A helix and a strand against a spinach S-protein homolog

An arginine stands out from a strand of the target, an S-protein homolog from Spinacia oleracea, offering a positive charge on a surface rich in aromatic side chains. The binder that meets it is a miniprotein of 89 residues. All structures and binding effects described here are computed predictions, and nothing has been measured.

Target sequence: MVRSRAQVQHHHVLLIAMVFAASTCNGDGDVSGLRTYVTIFNRLGKGVDLTLHCKSGDDDLGEQVVRYNESWYFSFYGNFWGTTLFYCSFKWEDNEVVWFDIYIVGRDATTCGYSCRWYIYPSNPCLVTYNAFTCYPWSAYSSTLSLGPSSM

Starting binder sequence: MRRKKMKKPMTLELNKEEIEEIKELLEEAINDPDLFEEYLEENGLDEVDDEEILEKIYDMFLMDIIADHIEEKADEYDEKIKKALKENQ

Folding the sequences together gives this model.
Amino acid sequence: MVRSRAQVQHHHVLLIAMVFAASTCNGDGDVSGLRTYVTIFNRLGKGVDLTLHCKSGDDDLGEQVVRYNESWYFSFYGNFWGTTLFYCSFKWEDNEVVWFDIYIVGRDATTCGYSCRWYIYPSNPCLVTYNAFTCYPWSAYSSTLSLGPSSM
Amino acid sequence: MRRKKMKKPMTLELNKEEIEEIKELLEEAINDPDLFEEYLEENGLDEVDDEEILEKIYDMFLMDIIADHIEEKADEYDEKIKKALKENQ
């Protein structure tokens, strides 16, 4: 049976009215053909620039400088294996570099789905969800096998 | 040597009034089908006709409405988040 776009919208109205648990992804290999977007907002404080550098196993997204109250985003297609991981370094002012895995399929596919928006505060990165902010601890070390802090 | 670690992930839930504002925004969007059509066009998805994929895109559309609302009120949310994080130290 072929549904119109109007019929799809009506179906979602009923689902959302009952439960707003709109996880749109399973973590089990994304075959939808949709891009996932990760947006990083600088909420550090007026005049405080955020320097970040995100990588995955195959991609180096380059160093970015994000001004306060601005954002930077990237996007990707989910891999067949459901193992996508992006990890980033973060630095501002004279602090020591901190690290955070900005996207992990197992953590994020069921919480923010295809649009993950992170607010960066000095104390924590926080994920914006439909009814909450979830704030995670910073790491002093990269989670990958890169040779940087891994000698710890 | 045990590294001193920040606390576990902390969830800061929106209060009843904030959730009601979001519900009103979603109801308005759901009742105006032109908004989803515009979303599809803006994202280059206007030729998608697979029902399961359209359902996923519709969920993305609704989540983006919520996130945009929160961005518009970022200063108010910042105050709540910073206070909660400081108290958790």

The arginine is R117. In the starting model, the binder's third helix surrounds it with D64, D68 and E71, then continues past the target's R43 and Y121. A short binder strand pairs with the target's backbone at F133 and C135. Each step introduces mutations into the template, the best design so far, and is judged against it.

The first step is L14Y, in the loop after the binder's strand. The leucine rests against the target's N131 and F133 and shares a backbone hydrogen bond with N131. The mutant is predicted to bind more tightly and becomes the template. Tyrosine keeps those contacts, adds packing against target Y130 and A132, and hydrogen-bonds to the backbone of T129 and A132. A ring tipped with a hydroxyl probably suits this turn, which offers both surface to cover and free backbone groups.

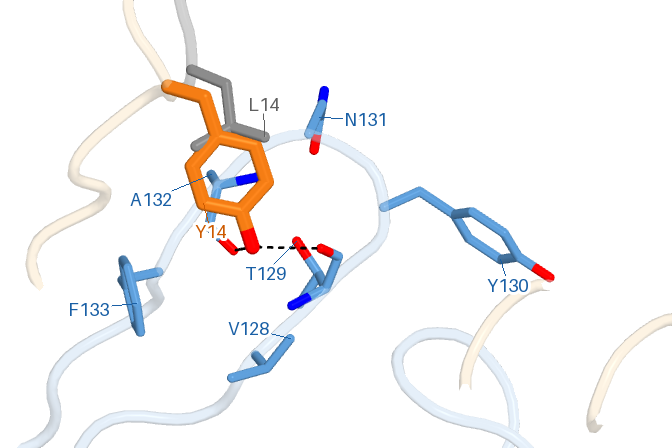
L14Y beside target residues V128 to F133, with the old side chain gray, the new one orange and the target blue. Only one of the repeated predictions is pictured each time, with dashes for its possible hydrogen bonds; the text follows the consensus of the predictions, so the two can differ.

F36Y/L40I alters the binder's second helix, where neither residue holds a lasting contact with the target in the template. The pair scores about level and is not kept. The binder shifts, but the replacements also stay clear of the target, which may explain the indifference.

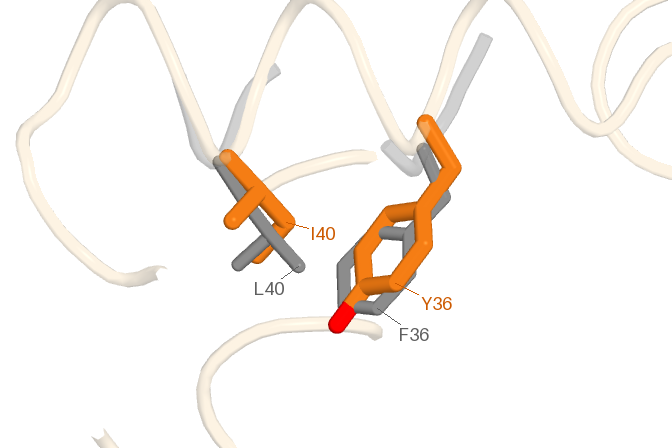
F36Y/L40I, with the old binder overlaid on the new pose and no target residue near enough to draw.

Next comes L12R/E47G. L12 belongs to the binder's strand and pairs through its backbone with target F133, while E47 lies in a loop with no stable partner. The modelled interface deteriorates sharply, and both mutations are dropped. R12 retains the backbone bond and even packs against F133, and G47 makes no regular contact, so the local contacts do not explain the loss. The binder does move, and its third helix gives up contacts with target L34, Y114 and Y130. A new charge in the strand or a more flexible loop could be responsible.

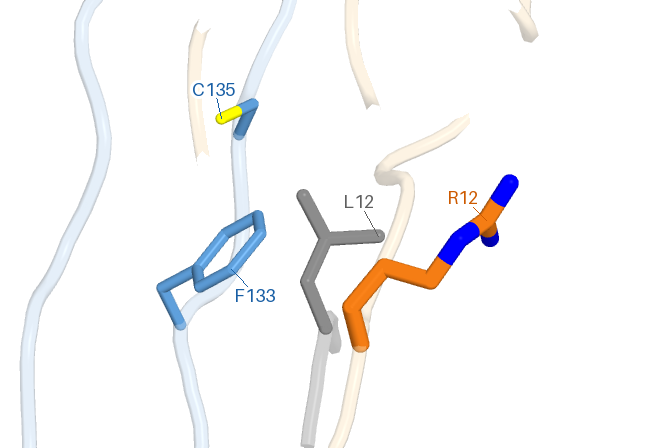
L12R with target F133 and C135.

A67L/K82L changes the binder's third helix, where A67 lies against target R117 and K82 against Y121. This design scores above the template and replaces it. L67 now reaches V128 and T129 as well as R117, and L82 stays on Y121. In the adjusted pose, binder T11 regains a hydrogen bond to target T134, although Y14 loses its bond to A132. Leucine may fill space that alanine left empty, or make a better nonpolar partner for the tyrosine than lysine did. The credit belongs to the pair, since neither mutation is tested alone.

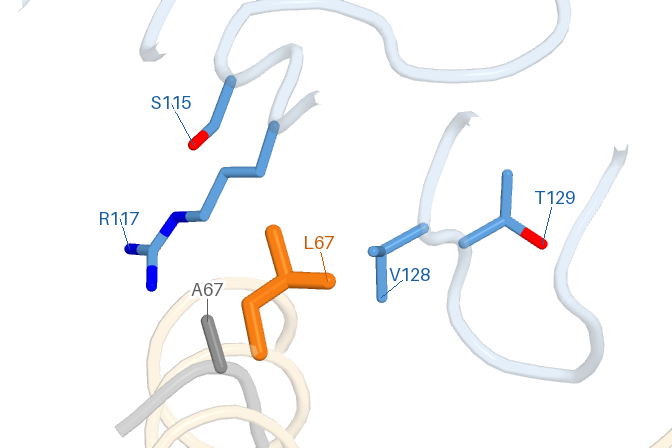
A67L among target S115, R117, V128 and T129.

D64E lengthens a binder acid that hydrogen-bonds to target S115 and forms a salt bridge with R117. Predicted binding is essentially unchanged, so aspartate stays. Glutamate preserves the salt bridge but loses S115, suggesting that the serine bond is dispensable while the arginine remains engaged.

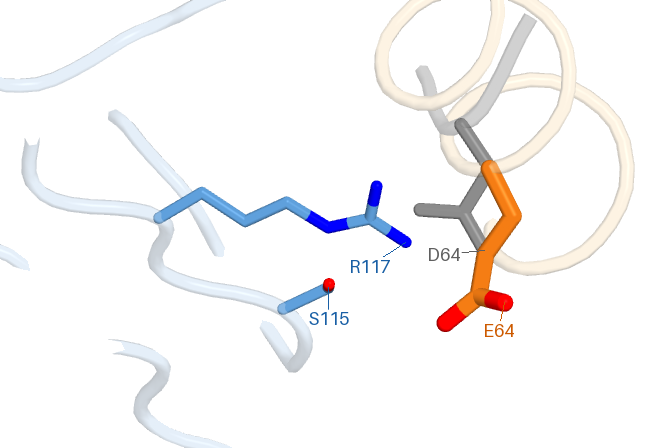
D64E with target S115 and R117.

D64N/L85I removes the charge from that same acid and also changes binder L85, which packs against target N124 and C135. The result is another tie, and the template stands. N64 hydrogen-bonds to both S115 and R117, and I85 keeps the leucine's partners. A neutral polar group seems sufficient at position 64, perhaps because the binder's D68 and E71 still balance the arginine's charge.

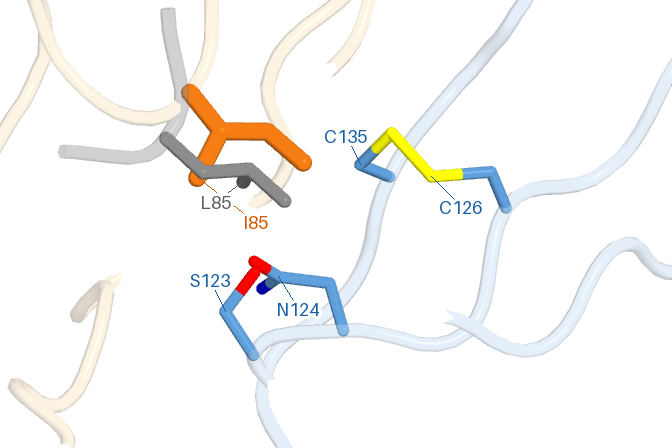
L85I near target S123, N124, C126 and C135.

In K7R/L45E, both mutations fall in binder loops. K7 only grazes target P137, and L45 has no consistent contact. The design scores neither above nor below the template and is set aside. Arginine grazes P137 just as lysine did, and glutamate finds no partner, as might be expected at the margins of the site.

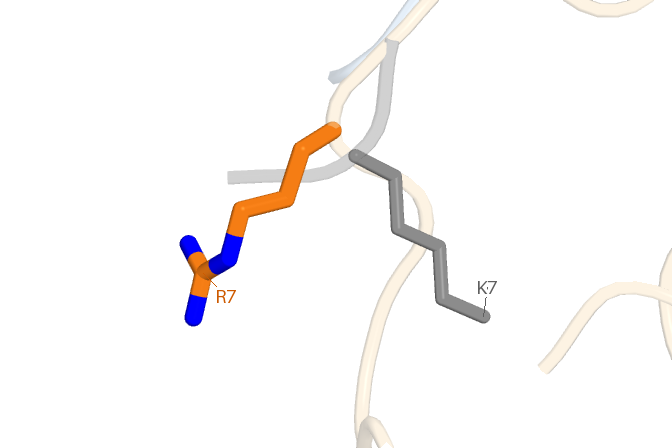
K7R, with no target residue close enough to appear.

P33Y/M60W introduces aromatic rings at binder P33, which is not engaged with the target, and M60, which lies on target Y114. The variant is predicted to bind more weakly and is discarded. Y33 remains unengaged. W60 touches L34 as well as Y114, but the pose changes and binder K56 loses the target's S32 and L34. The rigid indole may crowd a place that flexible methionine fits, though removing a proline from the second helix could also matter.

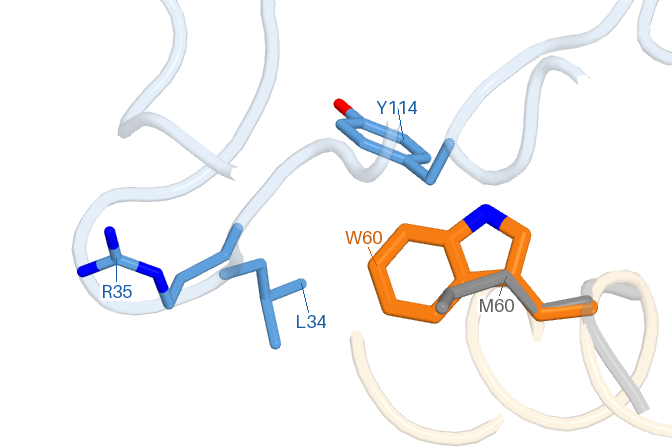
M60W with target L34, R35 and Y114.

M6L/E37K pairs a change at binder M6, which rests on target P137, with a charge reversal at E37, which has no settled partner in the template. The modelled interface holds steady, and neither mutation is adopted. L6 adds contacts with target N124 and C135, while K37 gains none. Extra packing by this terminal loop apparently contributes little.

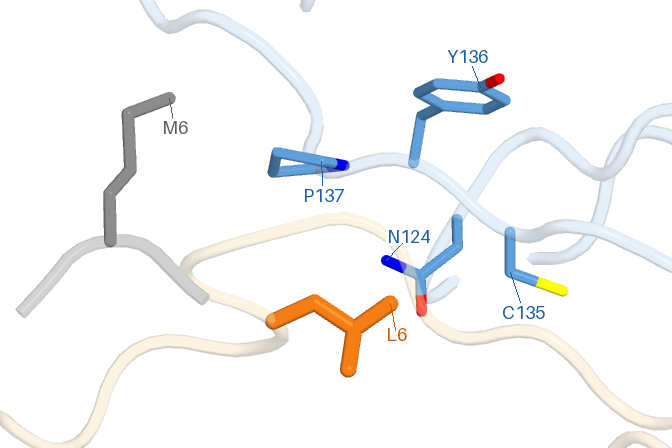
M6L near target N124, C135, Y136 and P137, with the old binder overlaid on the new pose.

E13R/D75E involves binder E13, which brushes target N131 and A132, and D75, which forms a salt bridge with target R43. It scores on a par with the template, which is retained. R13 is as loosely engaged as the glutamate was, and E75 makes only slight contact with R43. The lost salt bridge may be affordable because binder D78 also serves that arginine.

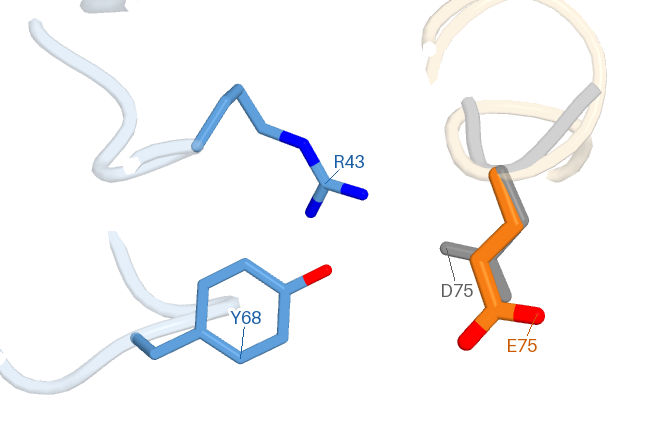
D75E with target R43 and Y68.

D46L replaces an acid in a binder loop that makes no persistent contact in the template. The prediction hardly moves, and the mutation is left out. Leucine just reaches the target's R5, probably too lightly to bury useful surface.

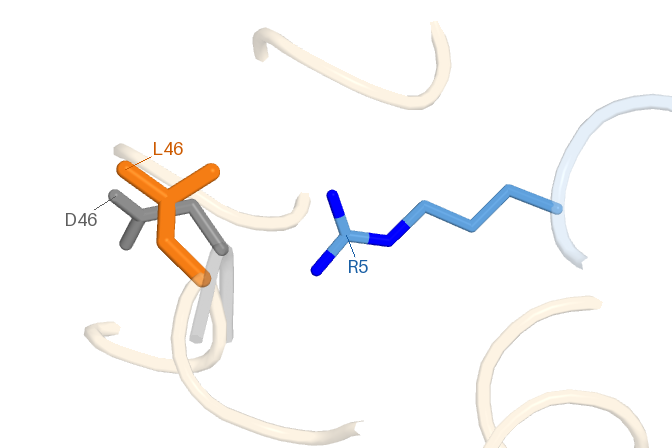
D46L and target R5.

E13L returns to the strand residue that skims target N131 and A132. Again there is no appreciable difference in predicted binding, and glutamate remains. Leucine skims the same residues, so this side chain appears to matter little whether it is charged or nonpolar.

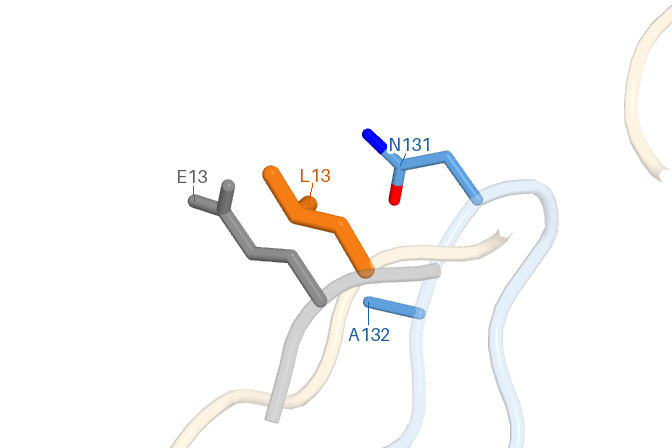
E13L beside target N131 and A132.

I81K/L85F changes the end of the binder's third helix. I81 packs against target Y121 and F133, and L85 against N124 and C135. The design scores far below the template and is rejected. K81 keeps Y121 but exchanges F133 for C126 and C135. F85 leaves the leucine's partners for S123, and binder L82 comes away from Y121. Placing a charge in this nonpolar cluster is plausibly costly, and a phenyl ring may not fit where leucine and isoleucine do. The two effects cannot be separated here.

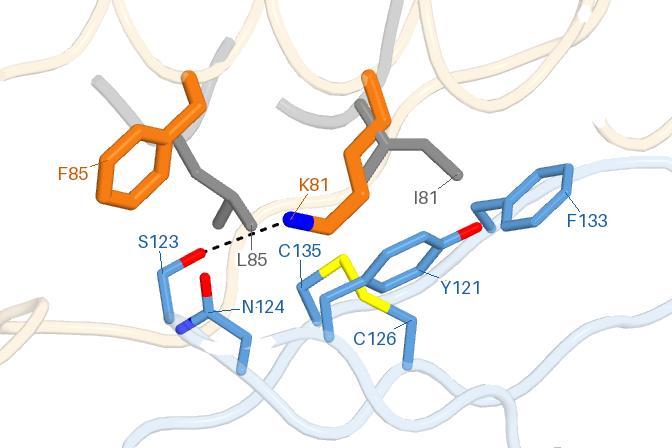
I81K/L85F among target Y121, S123, N124, C126, F133 and C135.

E37K now appears alone, at the second-helix position that lacks a firm target contact. Predicted binding stays much the same, and the template is unaltered. The pose shifts but lysine finds no lasting partner, consistent with the earlier neutral result alongside M6L.

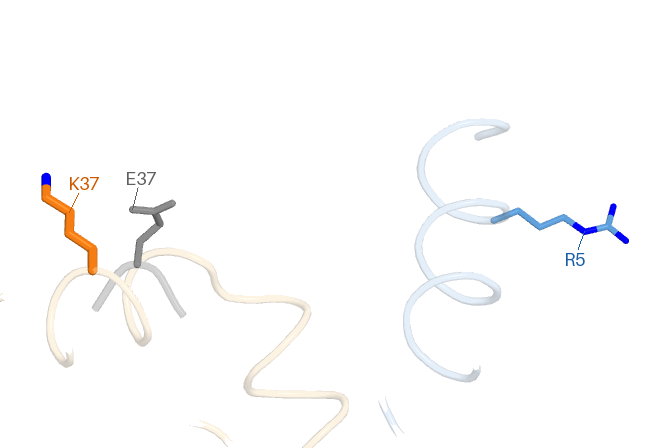
E37K with target R5.

E13D/L67D shortens the binder acid at the fringe of target N131 and A132, and replaces the leucine packed against R117, V128 and T129. The modelled interface deteriorates, so the pair is not carried forward. D67 forms a salt bridge with R117, hydrogen-bonds to Y119 and touches F41, but lets go of V128 and T129. Binder I57 and M60 also lose target L34 and Y114. The tolerance of position 13 makes L67D the likelier cause, though it is not isolated. Another acid at an already well-paired arginine may not repay the lost packing and the cost of shedding water.

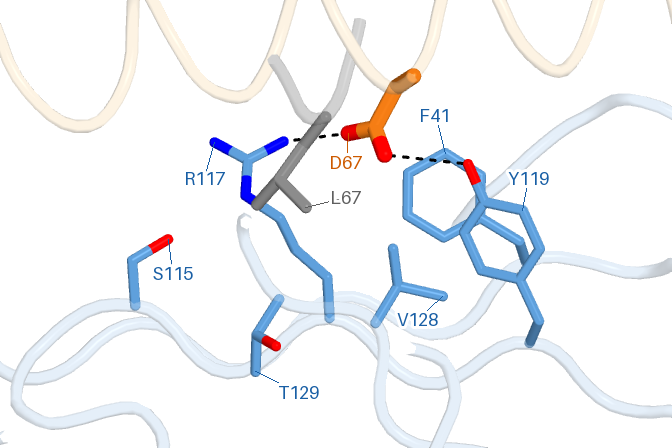
L67D among target F41, S115, R117, Y119, V128 and T129.

The best design overall carries L14Y/A67L/K82L. It is predicted to bind much more tightly than the starting binder, and its interface is modelled with confidence.

Final binder sequence: MRRKKMKKPMTLEYNKEEIEEIKELLEEAINDPDLFEEYLEENGLDEVDDEEILEKIYDMFLMDIILDHIEEKADEYDEKILKALKENQ

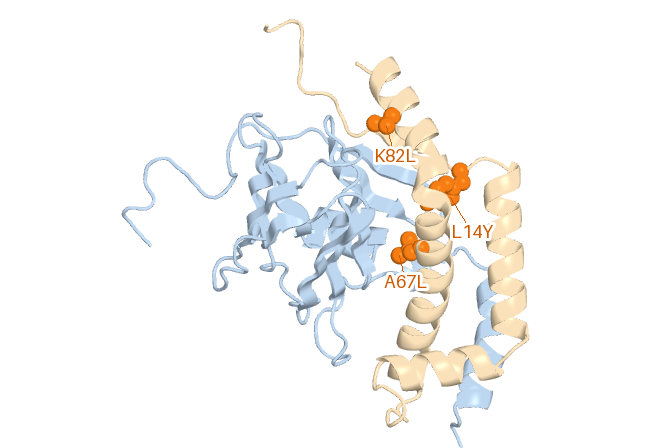
The final complex, with the target pale blue, the binder pale orange and the side chains that differ from the start shown as orange spheres.

The predictions favor a binder whose strand pairs with the target's backbone at F133 and C135, followed by a tyrosine at binder position 14 to cover the turn from T129 to F133. Along the third helix, they favor leucines at 67 and 82, taken together, and retain methionine at 60 against target Y114 and aliphatic residues at 81 and 85 against the patch around Y121, F133 and C135. Binder acids at 68, 71 and 78 meet target R117 and R43, while position 64 accepts aspartate, glutamate or asparagine. Binder positions 13, 37 and 46 offer little leverage. The changes to avoid, each seen only within a losing pair, are charges at 12, 67 or 81 and bulky rings at 60 or 85.